# Changing a minibinder against a DUF2493 domain-containing protein

The target is a DUF2493 domain-containing protein from unclassified Candidatus Omnitrophota.

Target sequence: MTHYVVITGSRSITHSENIPLLIDSLIKRGVEIVVGDAPGVDRLVVAEAIKRGYGKHVTVVGTHGGCRNRFATDKVGRIIKLSSSYLARNLYMVGLSKECFAIWDGKSRGTKFTFETAKKAGLEVSVIYEGR

Starting binder: MSIEELIRKAMKKFGQSEEKIKNLLKQVEGVSEEEAIIQLVGELRVESGKSKEEVEKVIEEVKNQ

Folding the sequences together gives this model.
Amino acid sequence: MTHYVVITGSRSITHSENIPLLIDSLIKRGVEIVVGDAPGVDRLVVAEAIKRGYGKHVTVVGTHGGCRNRFATDKVGRIIKLSSSYLARNLYMVGLSKECFAIWDGKSRGTKFTFETAKKAGLEVSVIYEGR
Amino acid sequence: MSIEELIRKAMKKFGQSEEKIKNLLKQVEGVSEEEAIIQLVGELRVESGKSKEEVEKVIEEVKNQ
């Protein structure tokens, strides 16, 4: 059974020592990574996974916008384009997954909504604070 | 069974209101059947707190009616 892990996080976080460590640990577990298409944490996650040759095991879930190439999406395993609703994206990610890691500045409402949704859906949720 | 019928039947089995059913149907317009089912699983997990496996089993049972 394929094990999917959601990584979500704040758009404000442009540097993180925790993301590389998290990605390394997930690769060792052999899990599939699910992430959005936003700036910040999403972009860092995709970049670190690609850097390690793990891009084929990354699924990027975006809303409408088709050609919004904010990072090297040609090197990820799958891109899912949903309606323009953040709810649709969140329901897809939690519907697919059993774990959620949130890289959170302590303030962003979008990240909070996502990991609270994951918690309600019964995912194992870990919150990593990066907002020093 | 159409994806609309599946969503309605599965949501009703979980006691979901007609308004929530209509909202999900609108949300999945234009997505693939696979993607719609994954969103349905997410919705039912959020509303019920049941595991992915439990929700998927009920959806499969509805598909076989």

Every structure and every shift in binding here comes from computation, and none is measured.

## 1. E43Y

We begin on the binder's third helix, where E43 only grazes the target's L91. With E43Y, predicted binding improves over the starting design. The tyrosine packs against L91, although the binder's Q27 loses touch with the target's L87. An aromatic ring probably covers a leucine better than a charged carboxylate can. This variant becomes the running best.

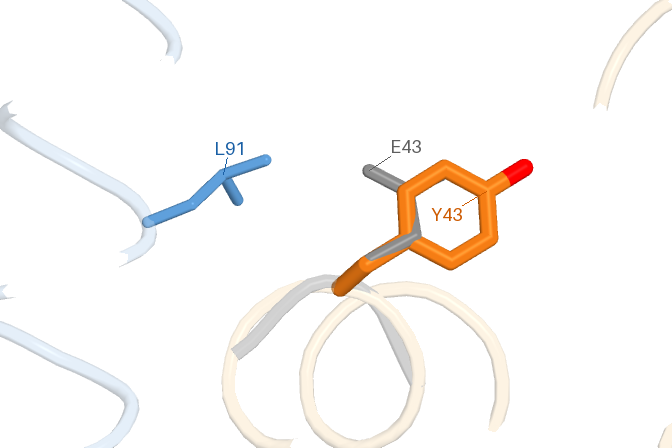
E43Y beside the target's L91, with the old side chain in gray, the new one in orange and target residues in blue. Dashes in these pictures mark polar contacts in a single prediction; only those that persist from model to model count as bonds in the text.

## 2. G42Q

Next door, the binder's G42 lies close to the target's L91, V94 and G95, hardly touching them. Taken on its own, G42Q appears to disfavor predicted binding strongly. The model cannot place the binder reliably. Glycine may be what lets the helices come so close, leaving no room for glutamine. We keep G42.

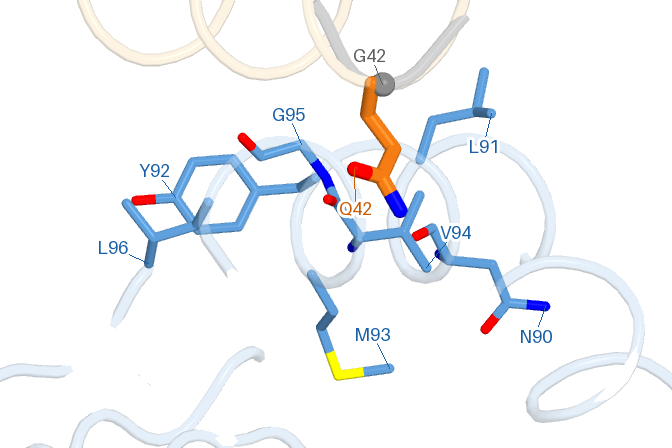
G42Q overlaid on the earlier design's pose, near target residues L91, V94 and G95.

## 3. Q27N, E35M, V46N

Here the binder's Q27, on helix 2, rests on the target's A88. On helix 3, E35 meets the target's I80 and Y92, and V46 meets K120 and A121. As a variant of the running best, Q27N with E35M and V46N is predicted to be a much weaker binder. No dependable pose emerges, and we cannot say which change is responsible. We drop all three.

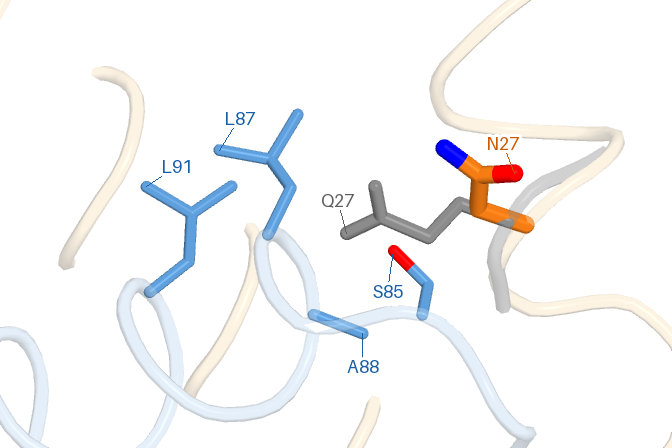
Q27N overlaid on the earlier design's pose, near target residues S85, L87, A88 and L91.

## 4. E53Q

On the binder's fourth helix, E53 forms a salt bridge with the target's K98. Against the running best, the E53Q variant loses on predicted affinity. The glutamine makes no lasting contact with the target. Since it is about the size of glutamate, the missing negative charge is the likely cause. E53 stays.

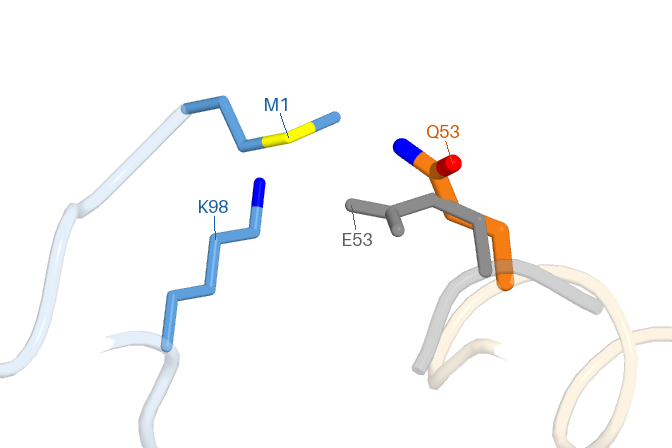
E53Q with the target's K98 and M1.

## 5. K52S

Its neighbor on the binder, K52, lies against the target's L96 and hydrogen-bonds to that residue's backbone. Under K52S, computed affinity for the target goes down sharply. The serine merely brushes the target's K98. Lysine offers a long hydrocarbon stem and a hydrogen-bonding tip, and serine seems too short to replace either. We keep the lysine.

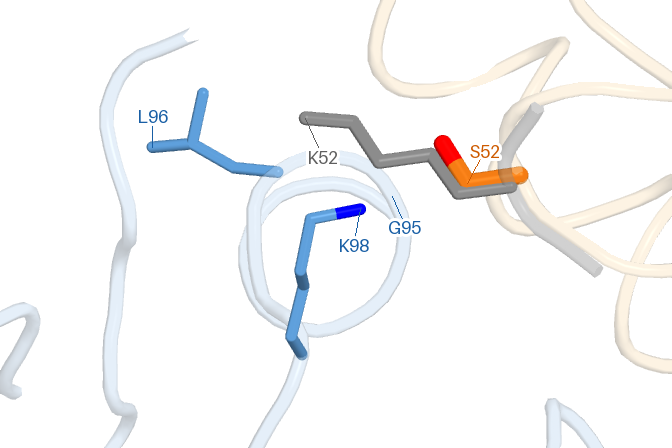
K52S near target residues G95, L96 and K98.

## 6. Q27K

Now we return to the binder's Q27, which leans on the target's A88. Against the running best, Q27K likely loses on predicted binding, and by a wide margin. The lysine packs on the target's L87 instead. A charged tip may be unwelcome on this largely nonpolar patch, though the contacts alone do not explain so large a loss. We set it aside.

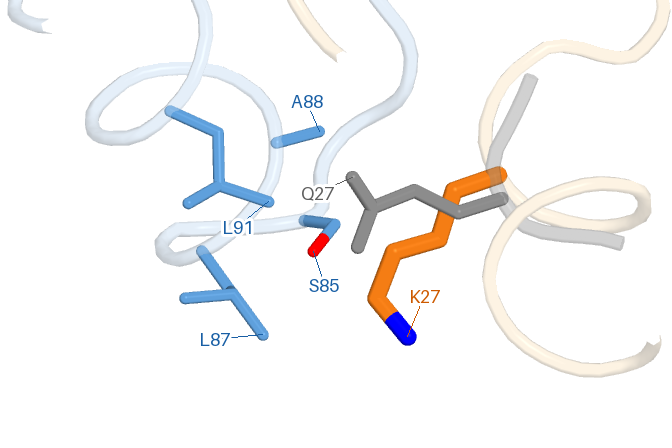
Q27K among target residues S85, L87, A88 and L91.

## 7. V41N

The binder's V41, on helix 3, sits against the target's G95. With V41N, modelled binding deteriorates badly versus the running best. Asparagine scarcely reaches G95. Elsewhere, the binder's E35 leaves the target's I80, while its K52 picks up the target's K98. The flat surface a glycine exposes probably needs a snug nonpolar partner. V41 remains.

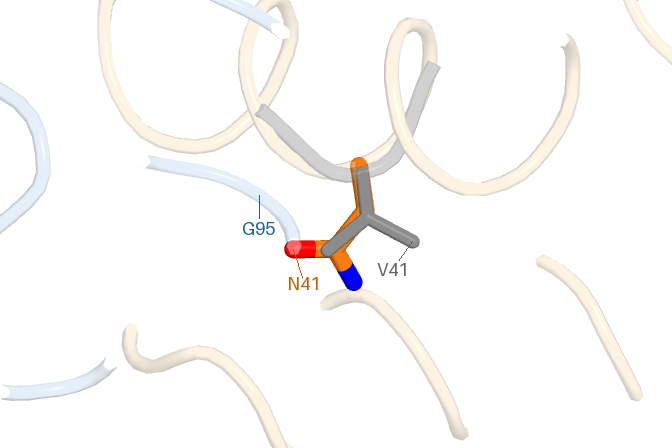
V41N facing the target's G95.

## 8. I38S

One turn back, the binder's I38 nestles among the target's Y92, G95 and L96. Taken on its own, I38S appears to disfavor binding heavily in the prediction. The complex has no trustworthy pose. Serine is small and unbranched, so it presumably leaves this site underfilled. We discard the change.

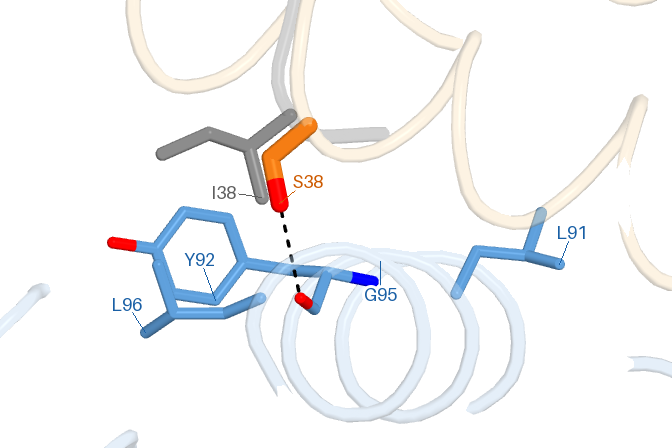
I38S near target residues L91, Y92, G95 and L96.

## 9. V46Q

Further along helix 3, the binder's V46 touches the target's K120 and A121. As a variant of the running best, V46Q is expected to be a far weaker binder. Glutamine holds on to K120 but loses A121, and a new contact between the binder's Q39 and the target's L91 does not compensate. A compact nonpolar group seems to suit the alanine better. We keep V46.

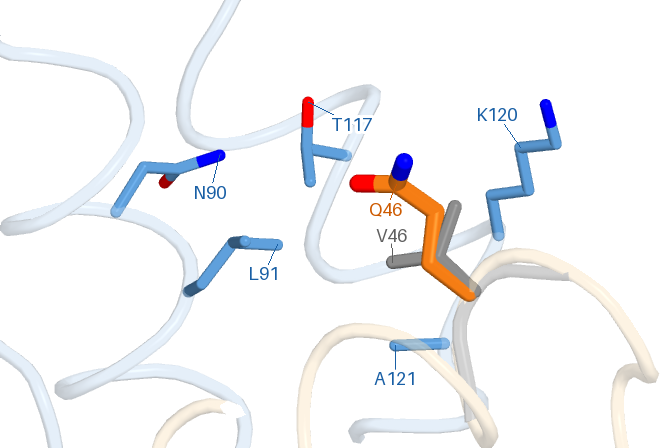
V46Q near target residues L91, T117, K120 and A121.

## 10. K26Q, Q39Y, V41I

The binder's K26, on helix 2, has no regular partner on the target. Its Q39 packs against the target's A88 and Y92, and its V41 against G95. Against the running best, the variant with K26Q, Q39Y and V41I loses heavily on predicted affinity.

Q26 skims the target's S83, Y39 adds L91 to its partners, and I41 stays on G95. The binder's K52, however, stops packing on the target's L96. Extra bulk may shift the helices, but we cannot single out a change, and none is kept.

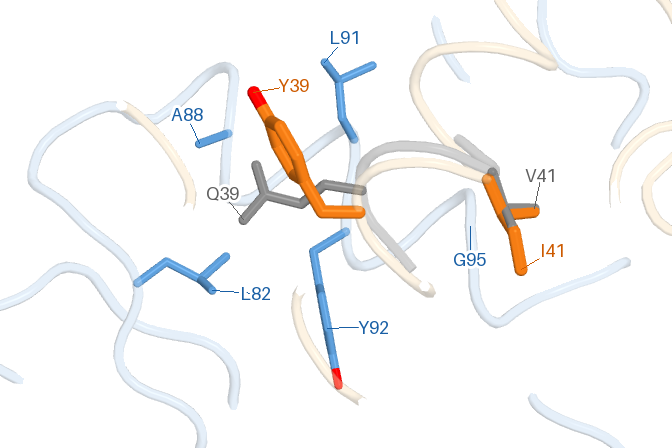
Q39Y and V41I with target residues A88, L91, Y92 and G95.

## 11. K52H

We come back to the binder's K52, with its packing and backbone hydrogen bond at the target's L96. Under K52H, predicted affinity goes down steeply. The model finds no convincing arrangement of the two proteins. Histidine can donate a hydrogen bond, but its short, rigid side chain probably lacks lysine's reach. K52 stays.

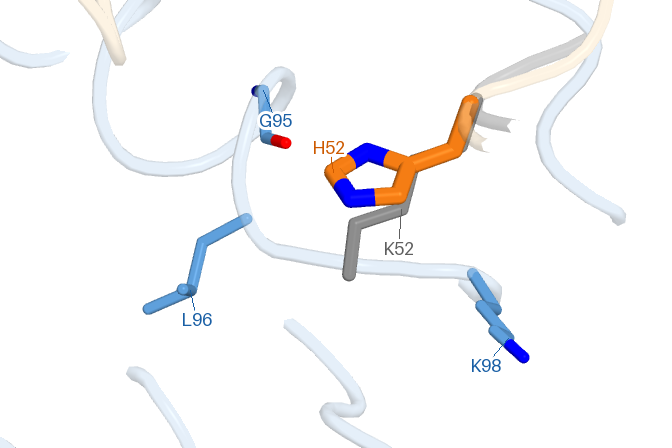
K52H near target residues G95, L96 and K98.

## 12. K52L

The next change puts leucine in place of that same binder lysine, which rests on the target's L96. Against the running best, K52L likely loses on computed binding, though less severely than serine or histidine. Leucine packs on the target's K98 and gives up L96. Hydrocarbon may recover part of lysine's role, without its length or polar tip. Again we keep K52.

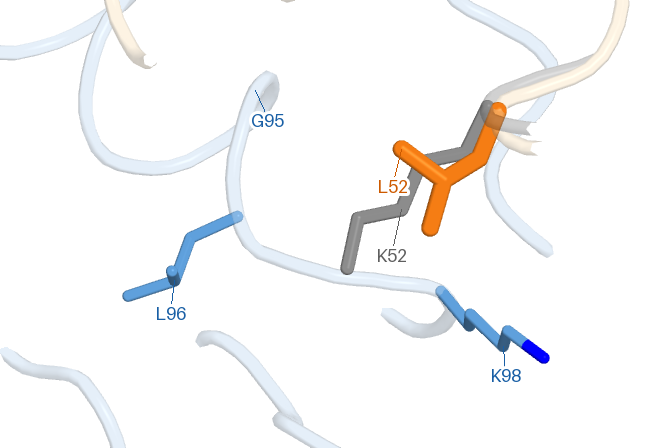
K52L near target residues G95, L96 and K98.

## 13. I38L

Now an isomer replaces the binder's I38, which contacts the target's Y92, G95 and L96. With I38L, predicted binding deteriorates greatly versus the running best. The binder's placement becomes uncertain. Leucine is equally large and nonpolar, but it branches one carbon further from the backbone, so shape is the likely problem. We retain I38.

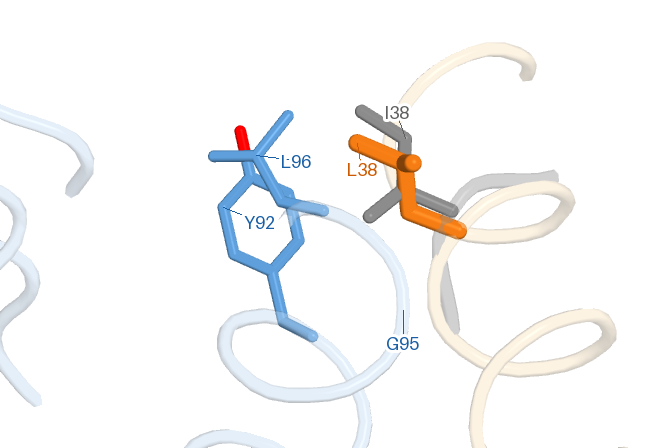
I38L with target residues Y92, G95 and L96.

## 14. Q39I

The binder's Q39 lies across the target's A88 and Y92. Taken on its own, Q39I appears to favor predicted binding strongly. Isoleucine keeps Y92 and trades A88 for L91.

Hydrogen bonds also appear elsewhere: the binder's Q27 bonds to the target's S85 and makes a backbone bond with S84, and the binder's E29 makes one with S83. A compact hydrophobic side chain probably fits this patch better and lets the binder settle against the serine loop. This is the new running best.

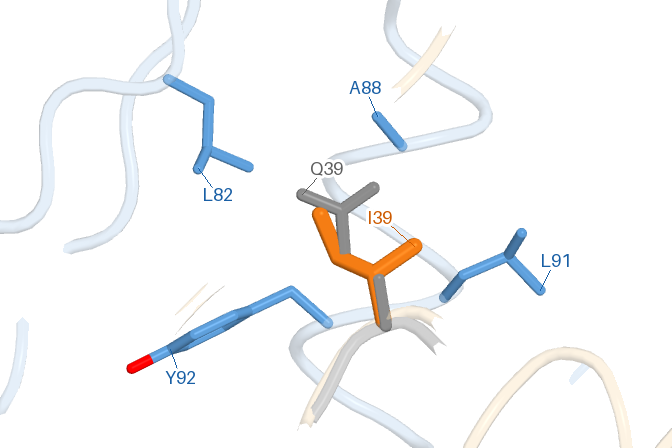
Q39I among target residues L82, A88, L91 and Y92.

## 15. R45H, V46W, K52Q

The binder's R45 hydrogen-bonds to the backbone of the target's V94, S97 and A121, and packs on A121. Its V46 touches the target's K120 and A121, and its K52 now rests on L96 and K98. As a variant of the running best, R45H with V46W and K52Q is predicted to be a much weaker binder.

No reliable pose remains. Histidine could hardly span arginine's hydrogen bonds, and tryptophan may crowd its site, but the effects cannot be separated. All three changes are dropped.

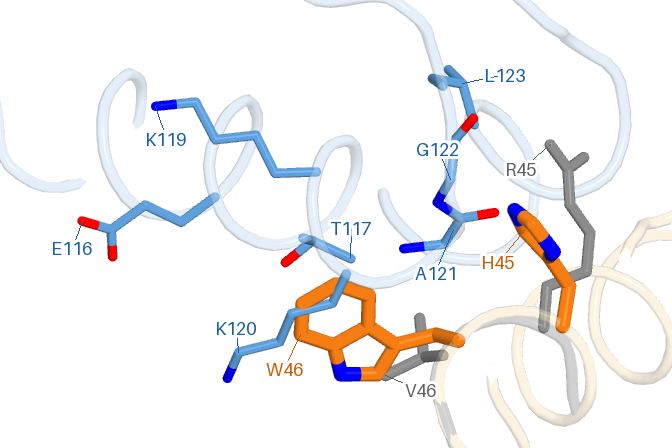
V46W and R45H overlaid on the earlier design's pose, near target residues T117, K120, A121 and G122.

## 16. I38T

We revisit the binder's I38, still against the target's Y92, G95 and L96. Against the running best, the I38T variant roughly ties on predicted affinity. Threonine preserves these contacts. Like isoleucine, and unlike serine or leucine, it branches at the beta carbon, which suggests that shape matters more here than hydrophobicity. Bear in mind, though, that those two were tried before Q39I. With no gain, I38 stays.

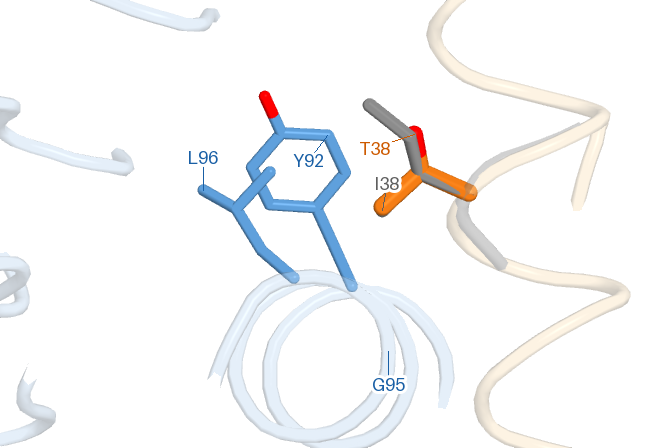
I38T with target residues Y92, G95 and L96.

## 17. Q27V, V31D, E53D

The binder's Q27 now hydrogen-bonds with the target's S84 and S85. Its loop residue V31 touches the target's L82, and its E53 pairs with K98. Under Q27V, V31D and E53D together, modelled affinity holds about steady.

V27 keeps the backbone bond to S84 and exchanges S85 for packing on A88. D31 stays on L82 and adds hydrogen bonding to S83, including its backbone. The shorter D53 loses the salt bridge. Gains and losses may cancel, and the running best is unchanged.

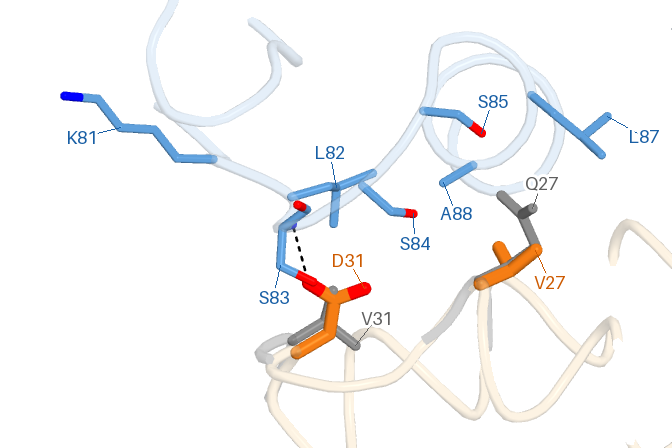
Q27V and V31D near target residues L82, S83, S84, S85 and A88.

## 18. Q27M, G30N, S48T

Again the binder's Q27 starts out bonded to the target's S84 and S85. Its loop residue G30 grazes the target's S83, and its S48, on helix 3, has no steady partner. Against the running best, Q27M with G30N and S48T likely wins on predicted binding.

M27 loses the bond to S85, keeps the one to S84, and spreads over the target's L87, A88 and L91. N30 still just grazes S83, and T48 stays clear. The binder's E34 gains a salt bridge with the target's R78, while its E29 loses the bond to S83. Methionine's flexible, nonpolar reach is a plausible explanation, but it is not tested alone. All three changes enter the running best.

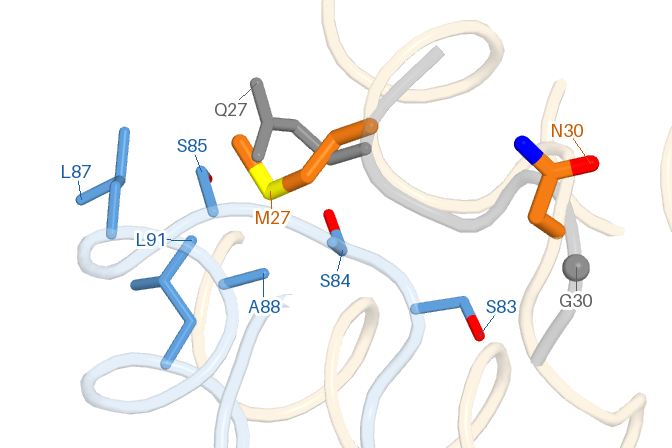
Q27M and G30N near target residues S83, S84, L87, A88 and L91.

## 19. I39Y

The binder's I39 packs against the target's L91 and Y92. With I39Y, computed binding deteriorates sharply versus the running best. The model no longer settles on a pose. The ring is probably too bulky here, which would also fit the earlier variant containing Q39Y. We keep I39.

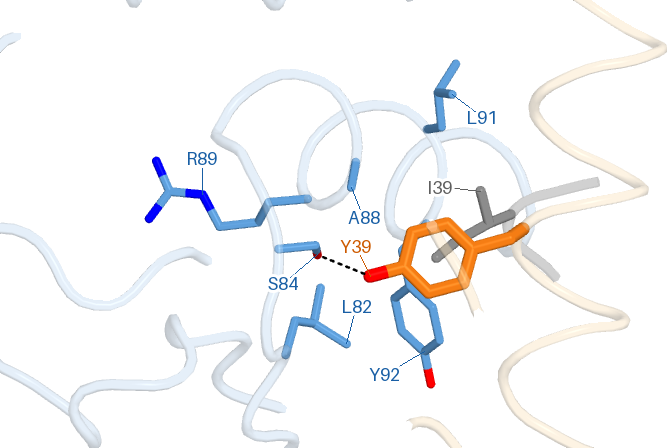
I39Y among target residues L82, A88, L91 and Y92.

## What this target wants

The best design overall carries Q27M, G30N, Q39I, E43Y and S48T. It is predicted to bind far better than the start, with a confidently modelled interface.

Final binder: MSIEELIRKAMKKFGQSEEKIKNLLKMVENVSEEEAIIILVGYLRVETGKSKEEVEKVIEEVKNQ

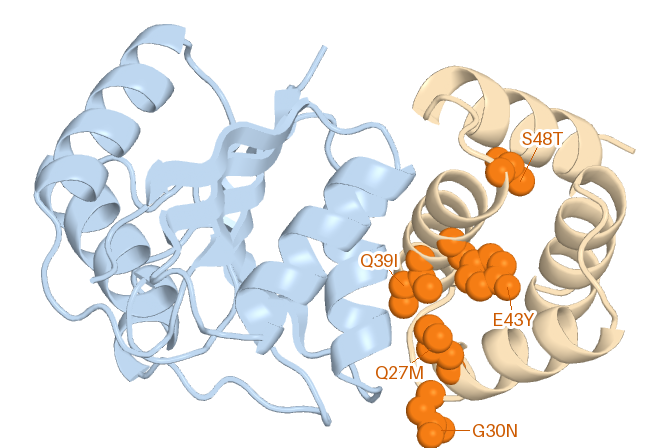
The final complex, with the target in pale blue, the binder in pale orange and the side chains that differ from the start as orange spheres.

The predictions favor closely fitted, mostly nonpolar packing along the target's helix from L87 to L96. The binder's M27, I39 and Y43 converge on the target's L91. Binder position 38 prefers a beta-branched residue against the target's Y92, G95 and L96. Valines suit binder positions 41 and 46, facing the target's G95 and A121, and glycine appears to leave needed room at 42.

Around this core, the predictions favor long, charged side chains. The binder's R45 reaches the target's backbone, K52 lies across the target's L96 and K98, and E53 pairs with K98. The binder's E34 meets the target's R78, and its E35 packs on I80, L82 and Y92, although E34, E35 and R45 are never tested alone.

On the binder, the predictions argue against lysine at 27, serine or leucine at 38, tyrosine at 39, and polar amides at 41, 42 or 46. They also discourage shortening K52 or neutralizing E53.